The target is the Fe2+/Zn2+ uptake regulation protein from Flavobacteriales.

Target sequence: MNAEALLKSHGLRKTAGRLAVLALFSKEGKALSHSELQDGVTENVDRVTLYRILESFEQKGILHKVPDDQVSVKYALCDHEHEVGEAHSDNHAHFKCRVCGDTVCLDDSEIPQIQVPKGYVVEGSLLLISGLCAKCA

Starting antibody Fv, numbered sequentially along each chain: VH: QVQLVESGPGLVQPSQSLSITCTVSGFSLSKHNIHWVRQSPGKGLEWLGVILVLDITYYNAAFISRLSITKDNSKSQVFFKMNSLQPNDTAVYYCDRRDVRLRYERYWGQGTLVTVSA VL: DVLMTQSPLSLPVSLGDQASISCRSSQTLLRSNGTNYLEWYLQKPGQSPKLLIYKASNRAYGVPDRFSGSGSGTDFTLKISRVEAEDLGVYYCFQNGLYPSTFGGGTKLEIK

The predicted pose of the binder on its target:
């Protein structure tokens, strides 16, 4: 799936700002904060427009918020191999390196099944694994 | 085991087009970016462009008018096309995968020599 | 575009010497997260380039500790503490902070 098709399938028109945000996530391969996005996008995207892009992408399921122990919110691209709009299909573990500070999706791992009491309905799971990445160890 | 193999024509006549296919194995093209780099005696390494996982492309400004990079994820192939070749386009052309996640590695093809006759 | 200027173009050394290679960028490579998007590569004759240093100062997998990278912003240095015969070849700096990404012109490390 290309960027234009991804945007269209989520009801969004192609704009230079939206493409620049998708390009930066594709380039970096990690979770990014607002400040990292503002600093790294190649188009002139003002701060307010960037917040609106991120909000719309999160609401549409293009991005998801990532668990982090920092004050600032980070985002990551959802997996494009699953059907559009399936928020539970993007429930995967994240790894945070305490030295370099990068947070990445562990796309090939699933959150372990945890038994819940009878009658409970699970609507999502979050797992953050912390440690040292291969390069910082 | 990650592998990239360039397949190109070897010899090209002036003003003709160059087509190179990069065939990849050991990973999914839908999850990795592919860069193109060439090396010539006069200029060393030159970055030519990239195709990102969402088919977003960026090109070196000197080549943008004549370079096109596309891919087919189901065939595990990336296609490099450059028009209007001249003798100074003679170089070894590489496709490569840059890994920035867990190990910060860069996996190169063996390169393919393209000679543009004088 | 970000211009990458390496010096020297040729660096003759004796085995066991320390070597120092400079790379200067026309724009800062430092991002707000404290990361410098600068890499160093070695290309030996007949081989593809190999990554030595990423993020200005981190050694890539399998790279000996005699290689070290330093610098920030626009000025970067690669040092080899004791040159060995296997270290000979052409060294390139590379920025990947802004597309189009750019290589430096190269520095040939060779025996006196």
């Amino acid at each position: 799936m290309n960027a234009e098709a991804l945007l269209k399938s989520h009801g969004l028109r192609k704009t230079a700002g939206r493409l620049a945000v998708l390009a930066l996530f594709s380039k970096e391969g990690k979770a990014l904060s607002h400040s990292e996005l503002q600093d790294g996008v190649t188009e002139n995207v003002d701060r307010v427009t960037l917040y609106r892009i991120l909000e719309s992408f999160e609401q549409k399921g293009i991005l998801h918020k990532v668990p982090d122990d920092q004050v600032s919110v980070k985002y990551a691209l959802c997996d494009h191999e699953h059907e559009v709009g399936e928020a539970h299909s993007d429930n995967h573990a994240h790894f945070k390196c305490r030295v370099c500070g990068d947070t990445v999706c562990l796309d090939d791992s699933e959150i372990p099944q945890i038994q819940v009491p009878k009658g409970y309905v699970v609507e999502g799971s979050l797992l953050l694994i912390s440690g040292l990445c291969a390069k910082c160890a | 085991q990650v592998q990239l193999v360039e397949s190109g024509p070897g010899l090209v006549q002036p003003s003709q087009s160059l087509s190179i296919t990069c065939t990849v194995s050991g990973f999914s093209l839908s999850k990795h970016n592919i860069h193109w780099v060439r090396q010539s005696p006069g200029k060393g390494l030159e970055w030519l462009g990239v195709i990102l996982v969402l088919d977003i492309t960026y090109y070196n400004a000197a080549f943008i008018s004549r370079l096109s990079i596309t891919k087919d994820n189901s065939k595990s192939q990336v296609f490099f096309k450059m028009n209007s070749l001249q003798p100074n386009d003679t170089a070894v052309y590489y496709c490569d995968r840059r890994d920035v996640r867990l190990r910060y590695e860069r996996y190169w093809g063996q390169g393919t020599l393209v000679t543009v006759s004088a | 575009d970000v211009l990458m200027t390496q010096s020297p173009l040729s660096l003759p050394v004796s085995l066991g010497d320390q070597a120092s290679i400079s790379c200067r960028s026309s724009q800062t490579l430092l991002r707000s997260n404290g990361t410098n998007y600068l890499e160093w590569y070695l290309q030996k004759p007949g081989q593809s380039p190999k990554l030595l240093i990423y993020k200005a100062s981190n050694r890539a997998y399998g790279v000996p500790d005699r290689f070290s990278g330093s610098g920030s912003g626009t000025d970067f240095t690669l040092k080899i503490s004791r040159v060995e015969a296997e270290d000979l070849g052409v060294y390139y700096c590379f920025q990947n902070g802004l597309y189009p990404s750019t290589f430096g012109g190269g520095t040939k490390l060779e025996i006196k």

All structures and binding outcomes here are computed predictions, with no laboratory measurement behind them.

Problem: How does light S32I/Y99R compare with the starting design, our first template?

Solution: Predicted affinity is far lower, and the template stays. In the template, light Ser32 (CDR-L1) hydrogen-bonds through its backbone to target Asp39, and light Tyr99 (CDR-L3) rests against target Lys27. The candidate has no reliable pose. Isoleucine may crowd Asp39, or arginine may repel Lys27, but the two effects cannot be separated.

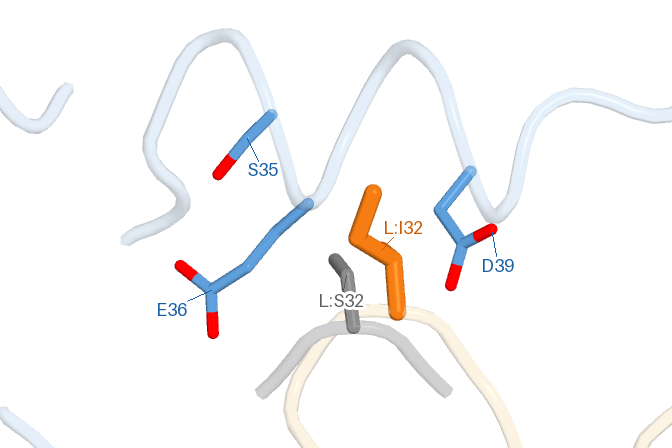
Light S32I overlaid on the template's pose near target Ser35, Glu36 and Asp39, with the old side chain gray, the new one orange and target residues blue. Each close-up shows one of several predicted models, with close polar atoms joined by dashes; the text follows the consensus of the predictions, so the two can differ.

Problem: What happens with heavy I56Y and light Y37F together?

Solution: This candidate scores far below the template and is dropped. Heavy Ile56 (CDR-H2) fits against target Ala3, Leu22 and Ala23, while light Tyr37 (CDR-L1) hydrogen-bonds to target Glu28. Tyrosine may be too bulky for that helical patch, and phenylalanine lacks the bonding hydroxyl. Without a dependable pose, the cause stays uncertain.

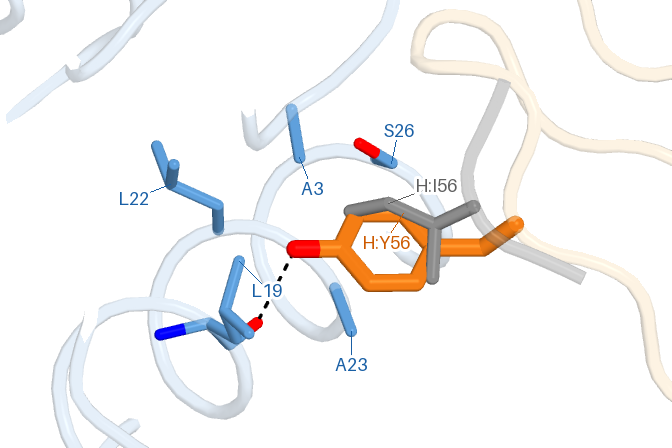
Heavy I56Y near target Ala3, Leu19, Leu22 and Ala23.

Problem: What does heavy V53M do in CDR-H2?

Solution: Predicted affinity is higher, and this becomes the template. Valine and methionine both lie against target Ser26, so the contacts alone do not explain the gain. The longer, flexible side chain may fill the space better.

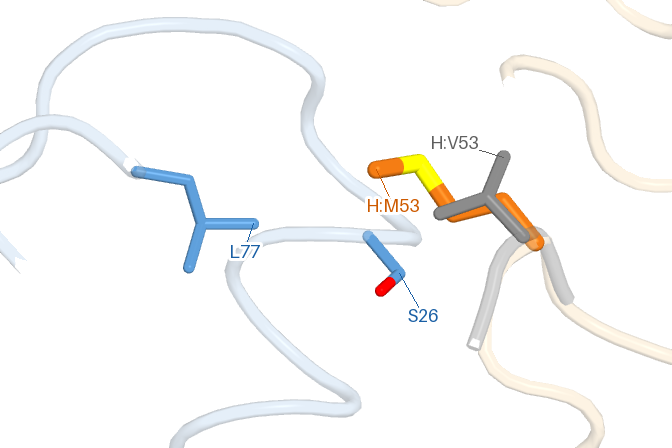
Heavy V53M near target Ser26 and Leu77.

Problem: How does heavy N33Y/E105F fare with light R31K?

Solution: It scores far below the template and is set aside. Heavy Asn33 (CDR-H1) normally hydrogen-bonds to the backbone of target Ser26, light Arg31 (CDR-L1) leans on target Asp39, and heavy Glu105 (CDR-H3) has no lasting target contact. No convincing pose emerges. A large ring in place of Asn33 could disrupt a close polar fit, though any of the changes might contribute.

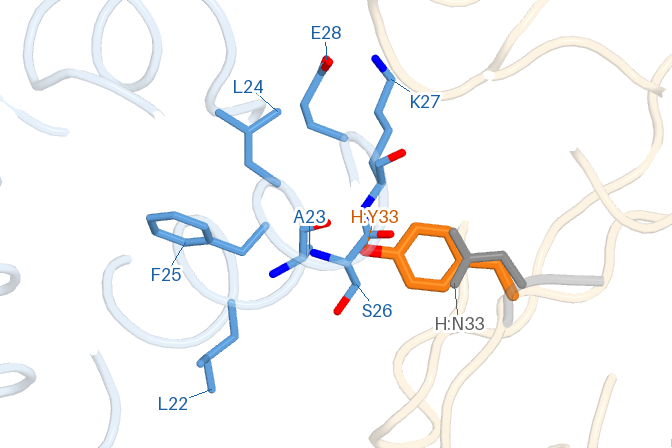
Heavy N33Y overlaid on the template's pose beside target Leu22 through Glu28.

Problem: What follows from heavy D55E/L102Y with light G97I?

Solution: The candidate scores above the template, and all three changes carry forward. In CDR-H3, heavy Leu102 only grazes target Lys135, whereas tyrosine lies against target Val104 and hydrogen-bonds to the backbone of Cys105. Its ring and hydroxyl plausibly suit this strand. Heavy Glu55 (CDR-H2) keeps aspartate's contact with target Asn2, and light Ile97 (CDR-L3), like glycine, just brushes target Lys27. Heavy Lys31 also gains a salt bridge to target Asp79. No single change can claim the credit.

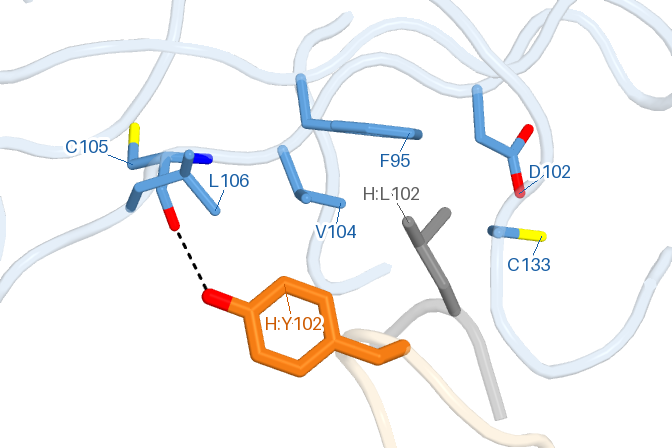
Heavy L102Y near target Val104, Cys105 and Leu106.

Problem: What is the effect of heavy V100T in CDR-H3?

Solution: Predicted affinity is about the same, so valine stays. Valine skims target Lys27, Glu28 and Gly29, and the similarly shaped threonine skims Glu28 and Lys135. Heavy Tyr102 gains a backbone bond to target Lys135 while light Tyr54 loses its contact there, perhaps an even trade.

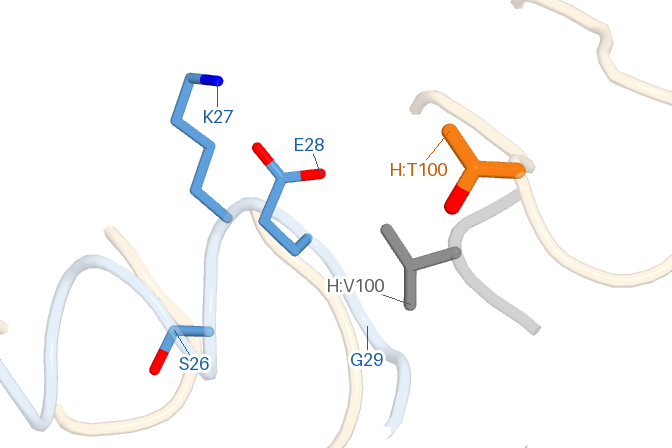
Heavy V100T near target Lys27, Glu28 and Gly29.

Problem: How does light A56G in CDR-L2 compare?

Solution: It scores level with the template and is not kept. Neither residue makes steady contact with the target, so removing the methyl group probably matters little to the interface.

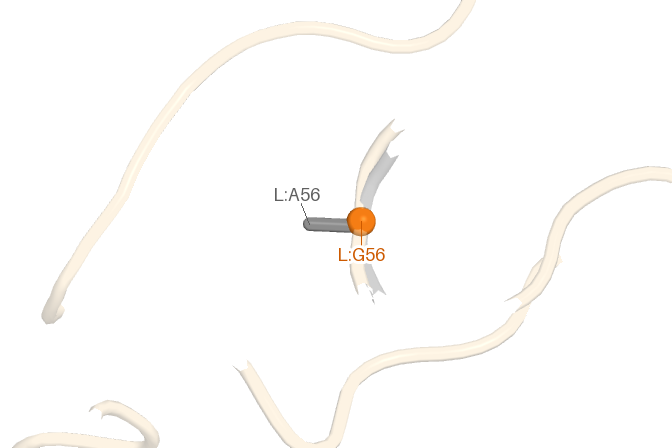
Light A56G, with no target residue close enough to show.

Problem: What comes of pairing heavy R98L with light S32A?

Solution: Predicted affinity is higher, making this the new template. Light Ala32 gives up serine's side-chain hydrogen bond to target Asp39 but keeps the backbone one. Heavy position 98 (CDR-H3) has no stable target contact as arginine or leucine, so any effect is probably indirect, perhaps through loop shape. Elsewhere, heavy Ile56 reaches target Leu19, and heavy Val100 settles against Glu28 and bonds through its backbone to Lys135. Light Lys55 loses both an unfavorable approach to target Lys30 and a salt bridge to target Asp102. Either change could be responsible.

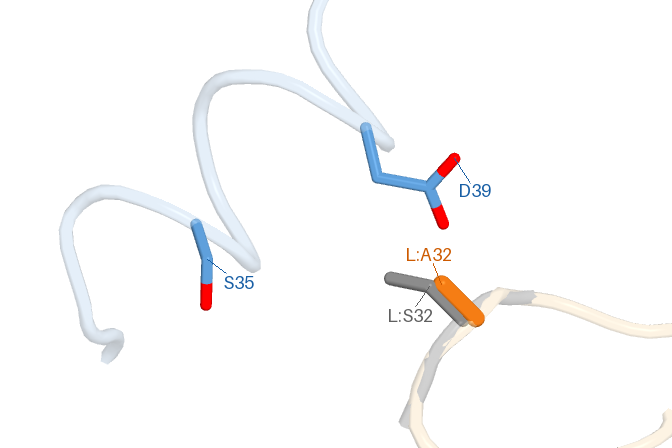
Light S32A near target Ser35 and Asp39.

Problem: How does the design respond to heavy Y102D?

Solution: Predicted affinity hardly moves, and tyrosine stays. Its packing on target Val104 and bonds to the Cys105 and Asp107 backbones give way to a backbone bond with Lys135. Heavy Val100 loses its contacts with target Glu28 and Lys135, and heavy Arg101 its salt bridge to Asp107. The contacts do not explain why these losses cost so little, but the ring appears dispensable.

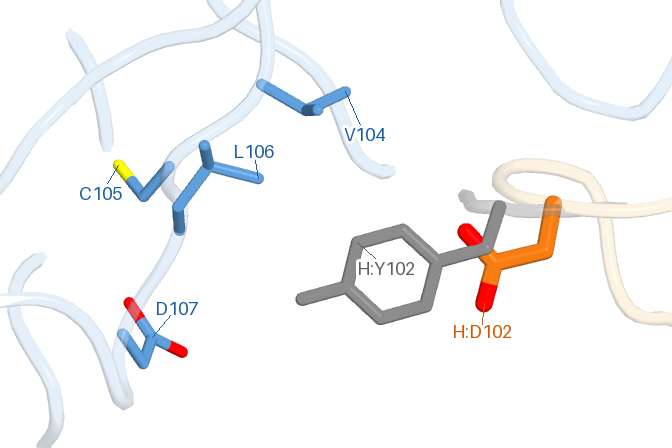
Heavy Y102D beside target Val104 through Asp107.

Problem: What about heavy S30R/Y102F?

Solution: The candidate scores alongside the template, which is retained. In CDR-H1, heavy Arg30 replaces serine's hydrogen bond to target Glu81 with salt bridges to Asp79 and Glu81, a natural match for this acidic loop. Heavy Phe102 still packs on target Val104 but lacks tyrosine's backbone-binding hydroxyl. Gains and losses may cancel.

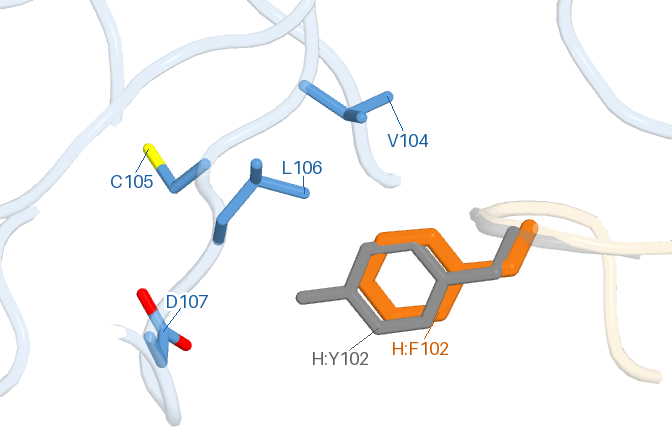
Heavy Y102F near target Val104, Cys105 and Asp107.

Problem: Where does heavy K31Y in CDR-H1 leave the design?

Solution: Predicted affinity is essentially unchanged, and lysine stays. Lysine forms a salt bridge with target Asp79 and touches Glu81. Tyrosine hydrogen-bonds to Asp79 and lies along Asp79, His80 and Glu81, while CDR-H3 contacts rearrange. Broader packing may make up for the missing charge.

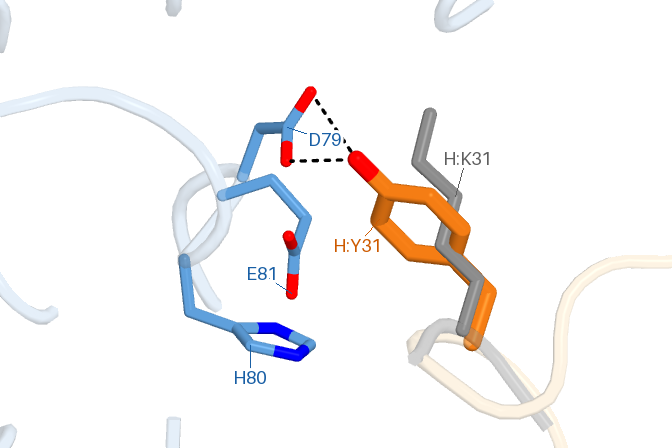
Heavy K31Y near target Asp79, His80 and Glu81.

Problem: What does light R31K do on its own?

Solution: It scores about even with the template and is not adopted. Arginine packs against target Asp39 and bonds to its backbone, while the shorter lysine only brushes Asp39 and Gly40. That grip seems optional, which suggests the heavy changes drove the earlier drop with N33Y/E105F, although the template has since changed.

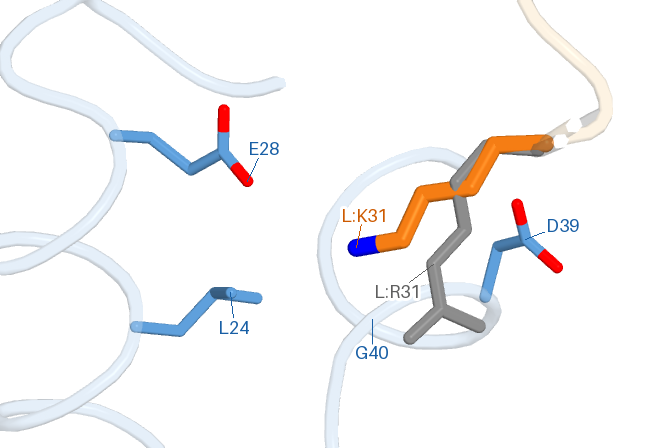
Light R31K near target Glu28, Asp39 and Gly40.

Problem: How does light Y37W fare?

Solution: Predicted affinity holds steady, so the template keeps tyrosine. Tryptophan gives up the hydrogen bond to target Glu28 but spreads across both Lys27 and Glu28, and light Ile97 gains a backbone bond to Lys27. These gains may compensate. The bond to Glu28 is apparently replaceable, so its loss may not explain the earlier result with Y37F.

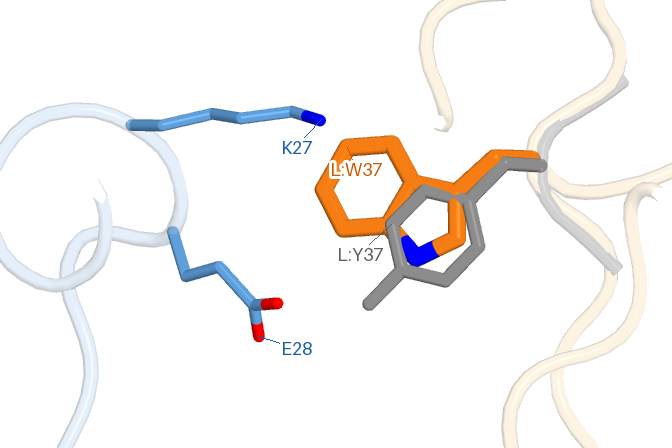
Light Y37W near target Lys27 and Glu28.

Problem: What results from light N96I in CDR-L3?

Solution: Predicted affinity is lower, and asparagine stays. Both residues bond to target Lys27 through their backbone, so the direct contact does not account for the drop. Despite some new contacts elsewhere, heavy Ile56 loses target Leu19, heavy Val100 loses Glu28, and heavy Arg101 loses its backbone bond to Lys135. A branched, nonpolar side chain may unsettle the neighboring loops.

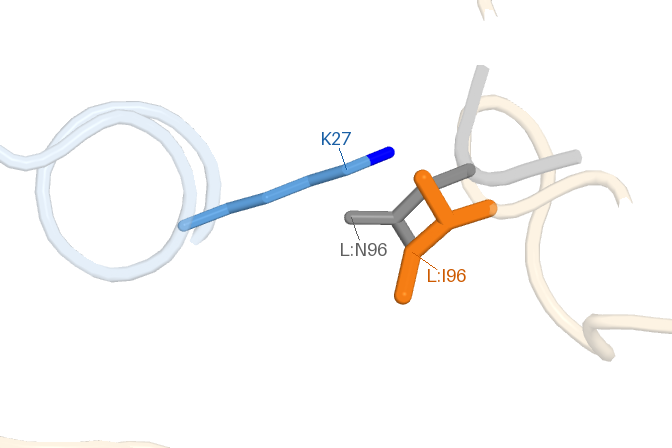
Light N96I near target Lys27.

Problem: What is the effect of heavy R103W in CDR-H3?

Solution: The candidate scores on a par with the template and is left behind. Arginine and tryptophan both rest on target Ala134, suggesting that this spot offers simple packing with little need for charge.

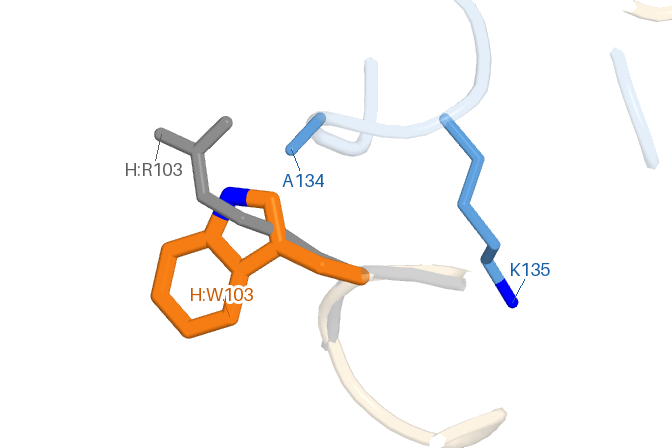
Heavy R103W near target Ala134 and Lys135.

Problem: How does heavy S28R with light Y99P compare?

Solution: Predicted affinity is much the same, and the template stands. Heavy Arg28 (CDR-H1) forms a salt bridge with target Glu81, which serine scarcely reaches. Light Pro99 touches target Thr42 instead of tyrosine's partner, Lys27. The changes may offset each other, or each may matter little.

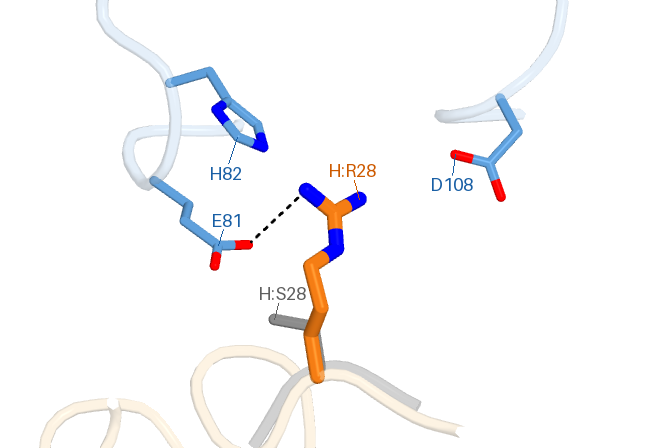
Heavy S28R near target Glu81, His82 and Asp108.

The best design carries heavy V53M/D55E/R98L/L102Y and light S32A/G97I. Its predicted affinity is far higher than the starting design's, and its interface is modelled with confidence.

Final sequence: VH: QVQLVESGPGLVQPSQSLSITCTVSGFSLSKHNIHWVRQSPGKGLEWLGVILMLEITYYNAAFISRLSITKDNSKSQVFFKMNSLQPNDTAVYYCDRLDVRYRYERYWGQGTLVTVSA VL: DVLMTQSPLSLPVSLGDQASISCRSSQTLLRANGTNYLEWYLQKPGQSPKLLIYKASNRAYGVPDRFSGSGSGTDFTLKISRVEAEDLGVYYCFQNILYPSTFGGGTKLEIK

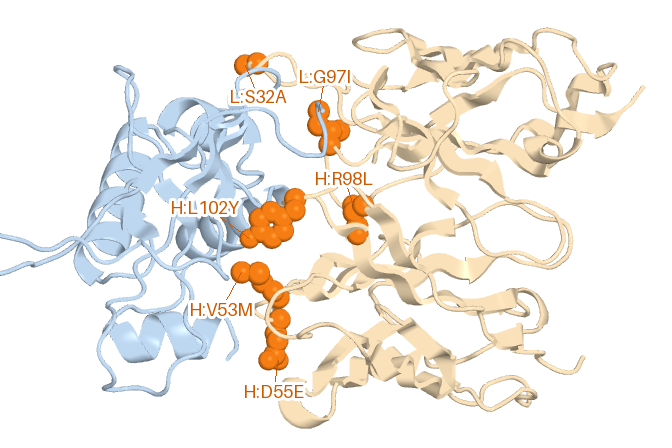
The final complex, with the target pale blue, the binder pale orange and side chains that differ from the start shown as orange spheres.

The predictions favor a nonpolar CDR-H2 against the target's first helices. Heavy Leu52, Leu54, Ile56 and Tyr58 cover target Ala3, Leu6, Leu19, Leu22 and Ala23, and heavy Met53, the only gain traced to a single change, touches Ser26 and Leu77. Compact polar residues appear suited to heavy 33, bonded to target Ser26, and light 96, beside target Lys27.

Around this patch, the modelled interface is more tolerant. Target Asp79 and Glu81 accept basic or hydrogen-bonding side chains at heavy 30 and 31, though extra salt bridges bring no clear gain. CDR-H3 meets target Val104 through Asp107, Ala134 and Lys135 largely through packing and backbone bonds, with latitude at heavy 100, 102 and 103. Tyrosine or tryptophan serves at light 37 against target Glu28, and a small residue at light 32 against Asp39.

The predictions argue against isoleucine at light 96. They also suggest caution with tyrosine at heavy 33 or 56, phenylalanine at heavy 105 or light 37, isoleucine at light 32 and arginine at light 99, although each of these appears only alongside other changes.